Engineer: The target is the regulator of ribonuclease activity B domain-containing protein from Rhodohalobacter barkolensis.
Target sequence: MKESPMDPIITNINREILEFIEQLDSDPDVERIITFWFYSNSEENIYRLAHHLQELSMKIGYCGKSCSDTHKYILISIKRLRPKIEMMNNLCTYFNEIAGRYDVAYDGWETQVEP
Starting binder sequence: RIILVQVTVIRNGVRTTETVELPSLLDLPIIDHPSARQLAEALDAEAEAEDDARARRRVTLLAGRTADGDPVVVAIRIIEVRRR

The predicted pose of the binder on its target:
């Protein structure tokens, strides 16, 4: 199979957040710091994922204990990019797939805007 | 300390916005979102460290999932930090 179908949950949520950013009168073509969030109850698995992401030249902003009642560990990786819909859909799909390989859950992404 | 914060949640195509006063962002009624509490902790520490005017300009947006896997967007805007 040449291509995996994209999860419509990922594409729908990315459309909603990018439309919201546009409503804040922010320029979507501006490079932004984007953080990607992962969680697990396995310290070993989340640190293994963190190591793998570092091998892919991603910056790790945090990897350690979380405040969540349901998941003990959180991993936050960082990318600087223009968050366009096609790019974000591809990245989020990729992160969801790779997290699954390590039995880690991909949650989503975060950014900050100044309207 | 009292933090005046605006929280917008978009879930199932429905957008709701509330403005609340809290002594800490950790007291937010956390939506069923695994990372929302961790984000609130980070923002609470940031609000304590930053100038009130600068904190009012920034909107933090999180696109993620609830514990049940439902997609959700959360937007948090710190409007005012009172240090009395």
């Amino acid at each position: 199979m040449k291509e995996s179908p994209m999860d419509p949950i990922i594409t729908n949520i990315n459309r909603e957040i990018l439309e919201f950013i546009e409503q804040l009168d922010s320029d979507p073509d501006v490079e932004r710091i984007i953080t990607f969030w992962f969680y697990s109850n396995s310290e070993e698995n989340i640190y293994r994922l963190a190591h793998h992401l570092q091998e892919l030249s991603m910056k790790i902003g945090y990897c350690g204990k979380s405040c969540s009642d349901t998941h003990k560990y959180i991993l936050i990786s960082i990318k600087r990019l223009r968050p366009k819909i096609e790019m974000m859909n591809n990245l989020c799909t990729y992160f969801n797939e790779i997290a699954g390989r390590y039995d880690v859950a991909y949650d989503g992404w975060e950014t900050q805007v100044e309207p | 300390r009292i933090i005046l914060v605006q929280v917008t949640v978009i879930r199932n195509g429905v957008r709701t916005t509330e403005t609340v006063e809290l002594p800490s962002l950790l007291d937010l009624p956390i939506i069923d979102h695994p990372s929302a509490r961790q984000l609130a902790e980070a923002l609470d520490a940031e609000a304590e460290a930053e100038d009130d005017a600068r904190a009012r300009r920034r909107v933090t947006l999180l696109a993620g999932r609830t514990a049940d896997g439902d997609p959700v967007v959360v937007a948090i805007r710190i409007i005012e930090v009172r240090r009395r």
Structures and binding outcomes here are all computed; nothing has been measured in a laboratory.

Engineer: The first mutant is A63T. Ala63 sits in the binder's strand 3, where it packs against the target's Ile13, Ile17 and Trp109 and pairs backbone to backbone with Trp109. Does the change help or harm the predicted binding?

Analyst: It helps, by prediction, and A63T becomes part of the baseline. Thr63 keeps all of those contacts, and its side chain adds a hydrogen bond to the backbone of the target's Trp109. A likely reason is that threonine is still small enough for this spot but brings a hydroxyl that alanine lacks.

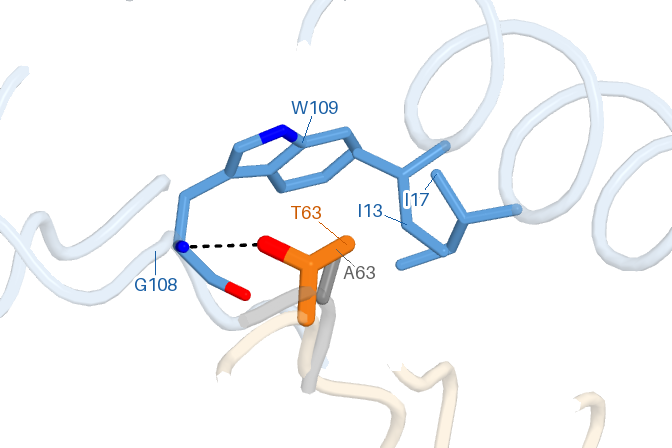
Close-up of A63T, with the old side chain in gray, the new one in orange and the target's Ile13, Ile17, Gly108 and Trp109 in blue. Only one of the repeated predictions is pictured each time, with dashes for its possible hydrogen bonds; the discussion ignores those that don't recur across predictions.

Engineer: Next is H33R/T60Y. His33, in a binder loop, only grazes the target's Asp107. Thr60, in strand 3, packs on the target's Glu110 and Gln112 and hydrogen-bonds to Gln112. Is the target expected to be bound less tightly?

Analyst: Yes, far less tightly in the predictions, so the baseline stays as it is. Arg33 does gain a salt bridge and a hydrogen bond to the target's Asp107. Tyr60, however, keeps only its packing on Gln112, losing Glu110 and the hydrogen bond. The bulk of tyrosine may suit position 60 poorly, but the two changes come together and can't be separated.

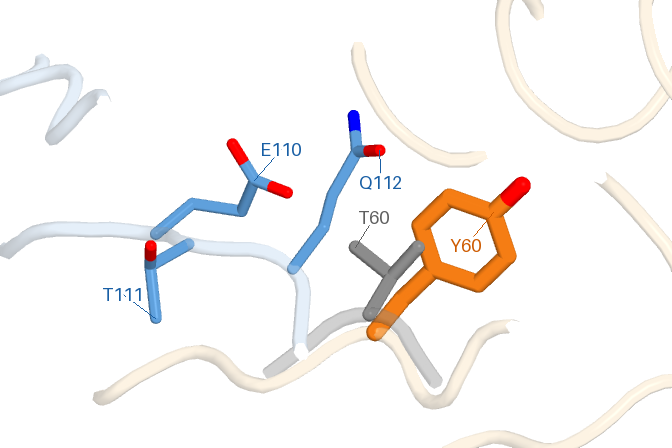
Close-up of T60Y, with the target's Glu110, Thr111 and Gln112 in blue.

Engineer: Now P34T/L61K. Pro34, in helix 1, packs on the target's Tyr39 and His71. Leu61, in strand 3, lies against the target's Ile17, Phe20, Ile21, Leu24 and Val113, and its backbone pairs with Thr111. Which direction does predicted binding move?

Analyst: Steeply downward, and the baseline is kept. The model can't place either new side chain reliably, so there are no new contacts to read. The likeliest problem is lysine's positive charge among so many nonpolar target residues, though P34T may share the blame.

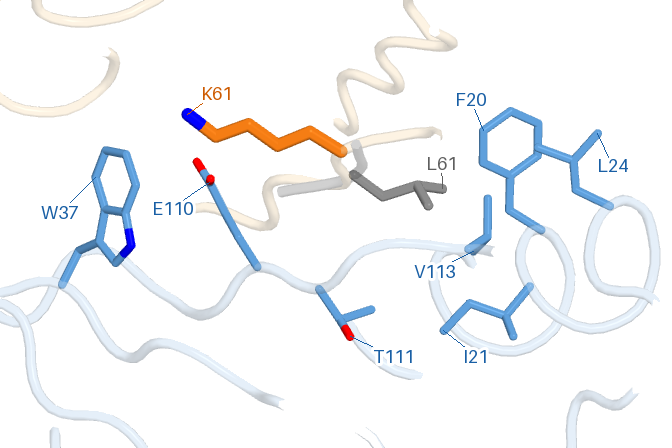
Close-up of L61K, with the target's Phe20, Ile21, Leu24, Trp37, Glu110, Thr111 and Val113 in blue.

Engineer: R58F/V73A follows. Arg58, in a loop, packs on the target's Gln112. Val73, in strand 4, packs on the target's Ile13 and Ile17. Should this mutant be considered a predicted downgrade from the baseline?

Analyst: No, it's essentially a lateral move in the predictions, and it isn't carried forward. Phe58 still packs on Gln112 and adds the target's Glu114, while Ala73 still reaches Ile13 and Ile17. Elsewhere, the binder's Ser35 gains two hydrogen bonds to the target's Tyr39, and a few packing contacts disappear. The flat result may simply reflect how much of the contact pattern survives, although two opposing effects could also cancel.

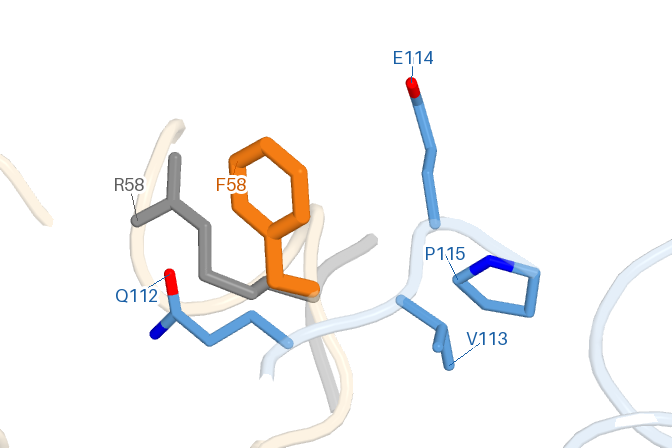
Close-up of R58F, with the target's Gln112, Val113, Glu114 and Pro115 in blue.

Engineer: Then R37W/T60L. Arg37, in helix 1, packs on the target's Cys67. Thr60 has its packing on the target's Glu110 and Gln112 and its hydrogen bond to Gln112. Does this do anything to predicted binding at all?

Analyst: Yes, it's predicted to weaken it greatly, and the baseline stands. Neither Trp37 nor Leu60 settles into a position the model trusts. Leucine can't replace threonine's side-chain hydrogen bonding beside polar Glu110 and Gln112, which may contribute, but a bulky tryptophan arrives at the same time.

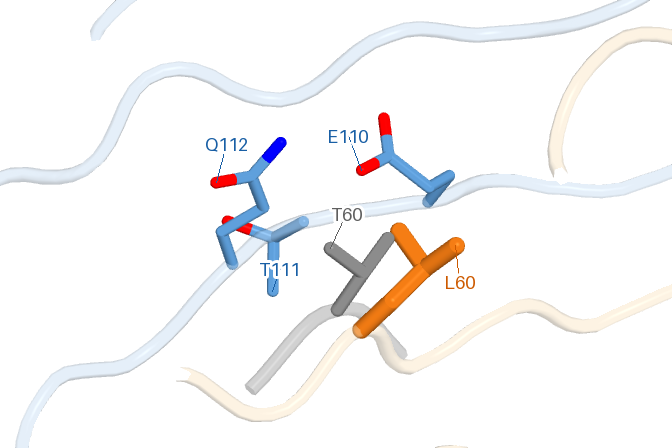
Close-up of T60L, with the target's Glu110, Thr111 and Gln112 in blue.

Engineer: L39I is a single change in helix 1. Leu39 packs on the target's Trp37 and Glu110. Does swapping it help or harm the modelled binding?

Analyst: Neither, really; the prediction is about level, and the baseline keeps Leu39. Ile39 packs on the same two target residues. That fits the chemistry, since leucine and isoleucine are equally nonpolar and nearly the same size.

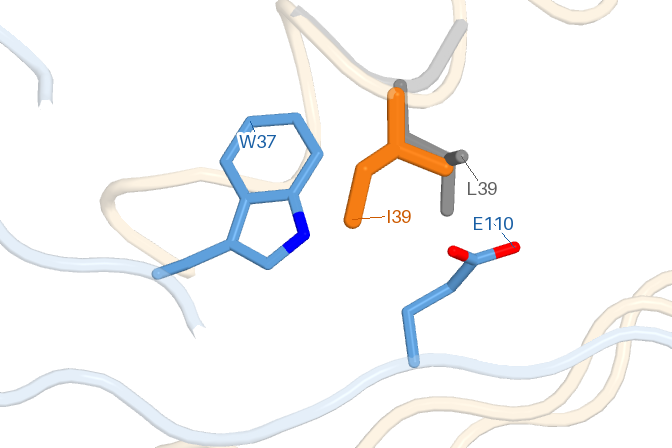
Close-up of L39I, with the target's Trp37 and Glu110 in blue.

Engineer: A75E is next. Ala75 is a small residue in strand 4 that packs on the target's Phe20. Is the target predicted to be held less tightly after this change?

Analyst: Yes, plainly less tightly, and the change is dropped. Glu75 still packs on Phe20, but elsewhere the binder's Arg15 loses its hydrogen bond to the target's Gln23, and the binder's Leu61 loses the target's Leu24 and Val113. A likely reason is that a larger, charged side chain is a poor neighbor for nonpolar Phe20.

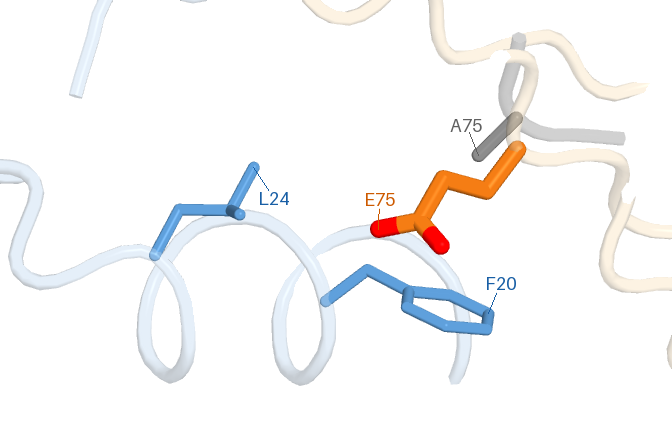
Close-up of A75E, with the target's Phe20 and Leu24 in blue.

Engineer: Consider E46R/V72L. Glu46, in helix 1, comes only loosely near the target's Gln112, and Val72, in strand 4, has slight contact with the target's Ile13. Which way does predicted binding go?

Analyst: Nowhere; it stays flat, and the baseline is unchanged. Arg46 makes no lasting contact with the target, and Leu72 touches Ile13 as lightly as valine does. Both positions appear to sit at the margin of the interface, which would explain the small effect.

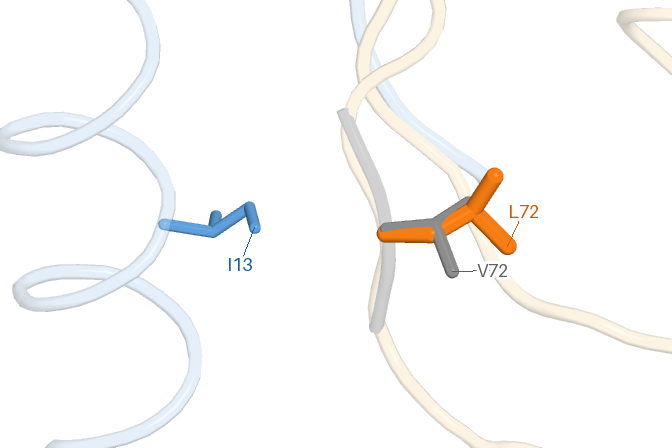
Close-up of V72L, with the target's Ile13 in blue.

Engineer: Now R15M/E41D. Arg15, in strand 2, packs on the target's Phe20 and hydrogen-bonds to Gln23. Glu41, in helix 1, packs on the target's Cys67. Is this mutant a downgrade from the baseline, as far as the model can tell?

Analyst: No, it's predicted to be about equal, and it isn't adopted. Met15 keeps Phe20 but gives up the hydrogen bond to Gln23, and Asp41 still packs on Cys67. Some light packing elsewhere is lost too. Methionine's nonpolar side chain may make up for the missing hydrogen bond by suiting Phe20, but the pairing leaves that uncertain.

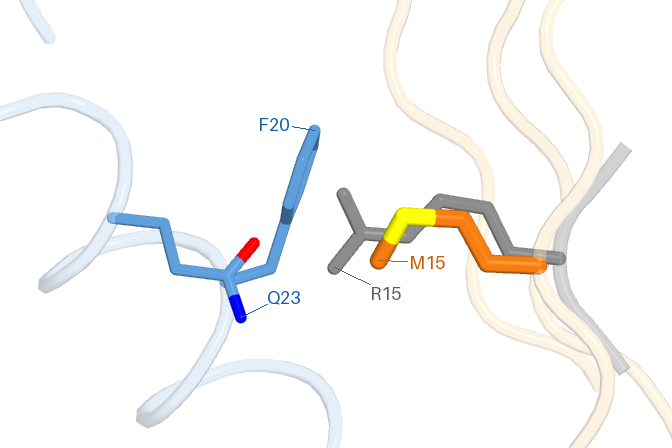
Close-up of R15M, with the target's Phe20 and Gln23 in blue.

Engineer: I10N is another single change. Ile10, in strand 1, packs on the target's Glu16 and Phe20. Does the change do anything to predicted binding?

Analyst: Yes, it's expected to weaken it severely, so Ile10 stays in the baseline. Asn10 still packs on Phe20 but loses Glu16. New contacts appear elsewhere, including a hydrogen bond from the backbone of the binder's Ser35 to the target's Asp107, yet they don't rescue the mutant. The probable cause is a polar side chain where a nonpolar one had faced Phe20.

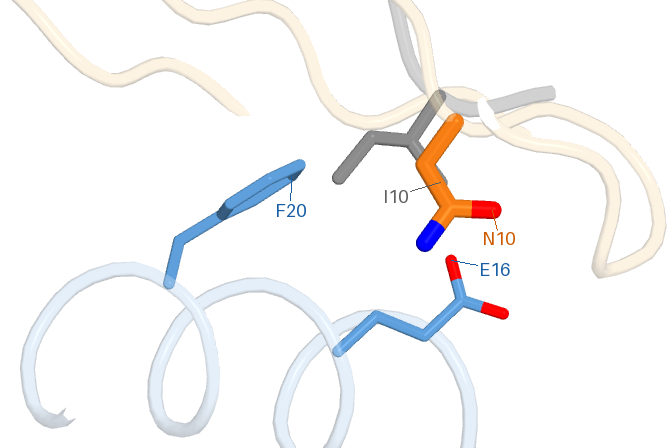
Close-up of I10N, with the target's Glu16 and Phe20 in blue.

Engineer: Next, E46S/A47V, both in helix 1. Glu46 has only a loose approach to the target's Gln112, and Ala47 has no steady contact with the target. Do these changes help or harm binding in the model?

Analyst: They help, by prediction, and both join the baseline. Neither Ser46 nor Val47 makes steady contact with the target. Elsewhere, the binder's Ser35 gains two hydrogen bonds to the target's Tyr39, one through its backbone, and the binder's Arg37 forms a salt bridge with the target's Asp69. Pro34 loses His71. How the two changes bring this about isn't clear from the contacts, nor is which of them matters.

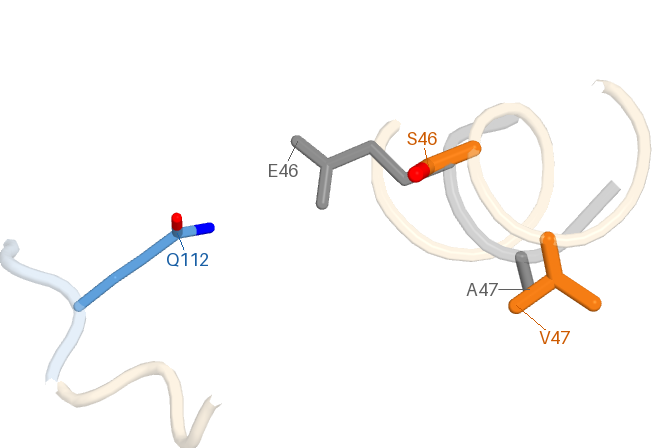
Close-up of E46S and A47V, with the target's Gln112 in blue.

Engineer: E41S returns to helix 1. In the current baseline, Glu41 makes just a light contact with the target's Cys67. Is weaker binding predicted?

Analyst: No, about equally tight, and Glu41 is retained. Ser41 makes no steady contact with the target. Since little contact was there to lose, a neutral prediction is unsurprising.

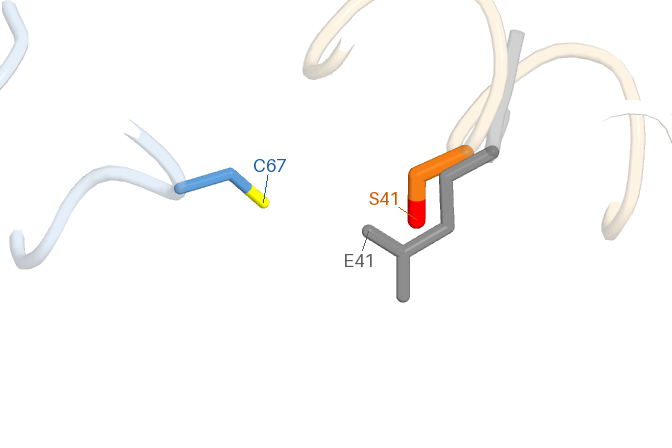
Close-up of E41S, with the target's Cys67 in blue.

Engineer: S35G/T63M comes next. Ser35, in helix 1, packs on the target's Trp37 and hydrogen-bonds to Tyr39 and Asp107. Thr63, in strand 3, packs on the target's Ile13 and Ile17, pairs with the backbone of Trp109 and adds its side-chain hydrogen bond there. In which direction does predicted binding move?

Analyst: Sharply downward, and neither change is kept. The model finds no dependable placement for Gly35 or Met63. Both replacements remove a side-chain hydroxyl, which may be part of the cause, but their separate shares are unknown.

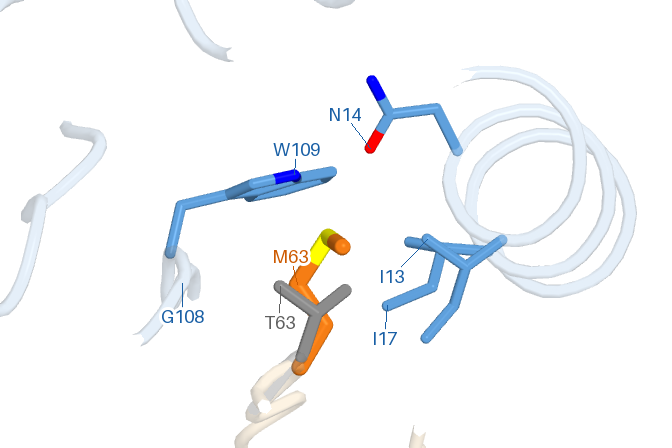
Close-up of T63M, with the target's Ile13, Asn14, Ile17, Gly108 and Trp109 in blue.

Engineer: R54M is in helix 2, where Arg54 has no steady contact with the target. Would the model call this a downgrade from the baseline?

Analyst: No, essentially a lateral move by prediction, and Arg54 stays. Met54 makes no steady contact either. The position seems to lie outside the working interface, so even losing a positive charge matters little.

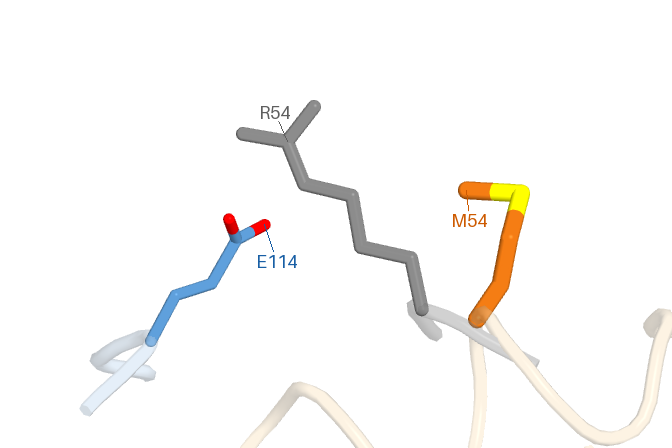
Close-up of R54M, with the target's Glu114 in blue.

Engineer: Now H33N/P34L. His33, in the loop, grazes the target's Asp107. Its neighbor Pro34, at helix 1, lightly touches the target's Tyr39 and Ser68. Does this pair affect predicted binding at all?

Analyst: Yes, it's predicted to strengthen it, and both changes enter the baseline. Asn33 hydrogen-bonds to Asp107. Leu34 packs on the target's Tyr39 and His71, and its backbone hydrogen-bonds to Tyr39. The salt bridge between the binder's Arg37 and the target's Asp69 is lost. Leucine's nonpolar side chain probably suits the aromatic surface of Tyr39, but the gain belongs to the pair.

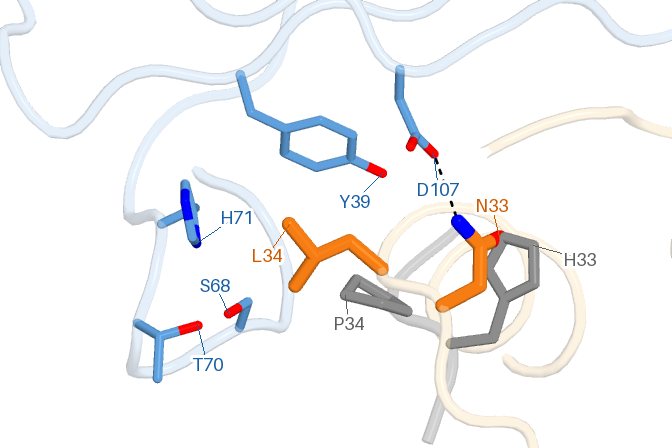
Close-up of P34L and H33N, with the target's Tyr39, Ser68, Thr70, His71 and Asp107 in blue.

Engineer: Then R37M/L61N. Arg37 brushes the target's Cys67. Leu61 packs on the target's Ile17, Phe20, Ile21, Leu24 and Val113, with its backbone paired to Thr111. Does this mutant help or harm the computed binding?

Analyst: It harms it, and by a large margin, so the baseline holds. Met37 still only brushes Cys67. Asn61 keeps the backbone pairing but packs on just Ile17 and Phe20. The binder's Val59 and Thr60 lose contacts too. Putting a polar side chain into a nonpolar patch is the likeliest reason, with R37M as a possible contributor.

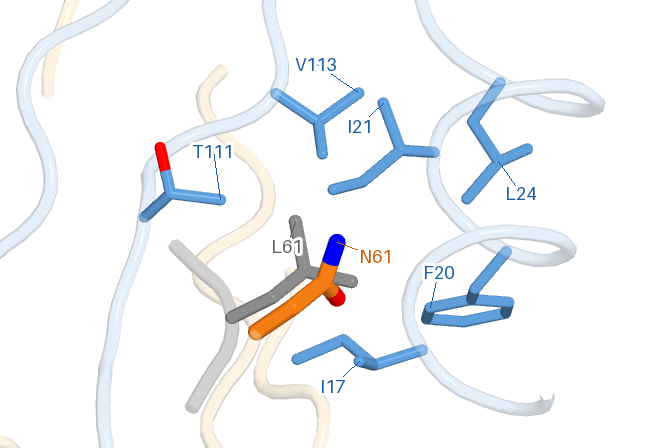
Close-up of L61N, with the target's Ile17, Phe20, Ile21, Leu24, Thr111 and Val113 in blue.

Engineer: Which design stands as the overall best?

Analyst: The baseline carrying A63T, E46S/A47V and H33N/P34L, which is predicted to bind far better than the start.
Final binder sequence: RIILVQVTVIRNGVRTTETVELPSLLDLPIIDNLSARQLAEALDASVEAEDDARARRRVTLLTGRTADGDPVVVAIRIIEVRRR

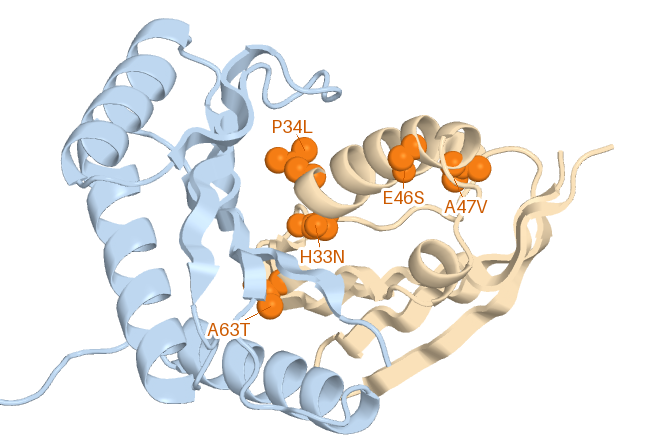
The whole final complex, with the target in pale blue, the binder in pale orange and the side chains that differ from the start as orange spheres.

Engineer: So what does this target want from a binder?

Analyst: The predictions favor a nonpolar face on the binder's strands, set against the target's Ile13, Ile17, Phe20, Ile21 and Leu24. Leu61 is its center; lysine and asparagine there both come with large losses, though each has a partner change. Ile10 should stay nonpolar, even though the final model no longer shows it as a main contact. Position 75 favors small, uncharged alanine over glutamate.

Along strand 3, position 63 favors threonine, which packs and hydrogen-bonds at the target's Trp109. Keeping Thr60 looks prudent beside the target's Glu110 and Gln112, since tyrosine and leucine both appear in much weaker mutants, again with partners.

At the start of helix 1, the predictions favor Asn33 near the target's Asp107, Leu34 against Tyr39 and His71, and Ser35 hydrogen-bonding to Tyr39 and Asp107. The evidence for each comes from paired changes.

Positions 39, 41 and 54 tolerate the swaps tried. Position 37 is unresolved, because both of its changes accompany a disruptive-looking partner. Above all, the predictions advise against putting charged or polar side chains into the nonpolar patch around Phe20, and against assuming that one new hydrogen bond or salt bridge will offset poor packing.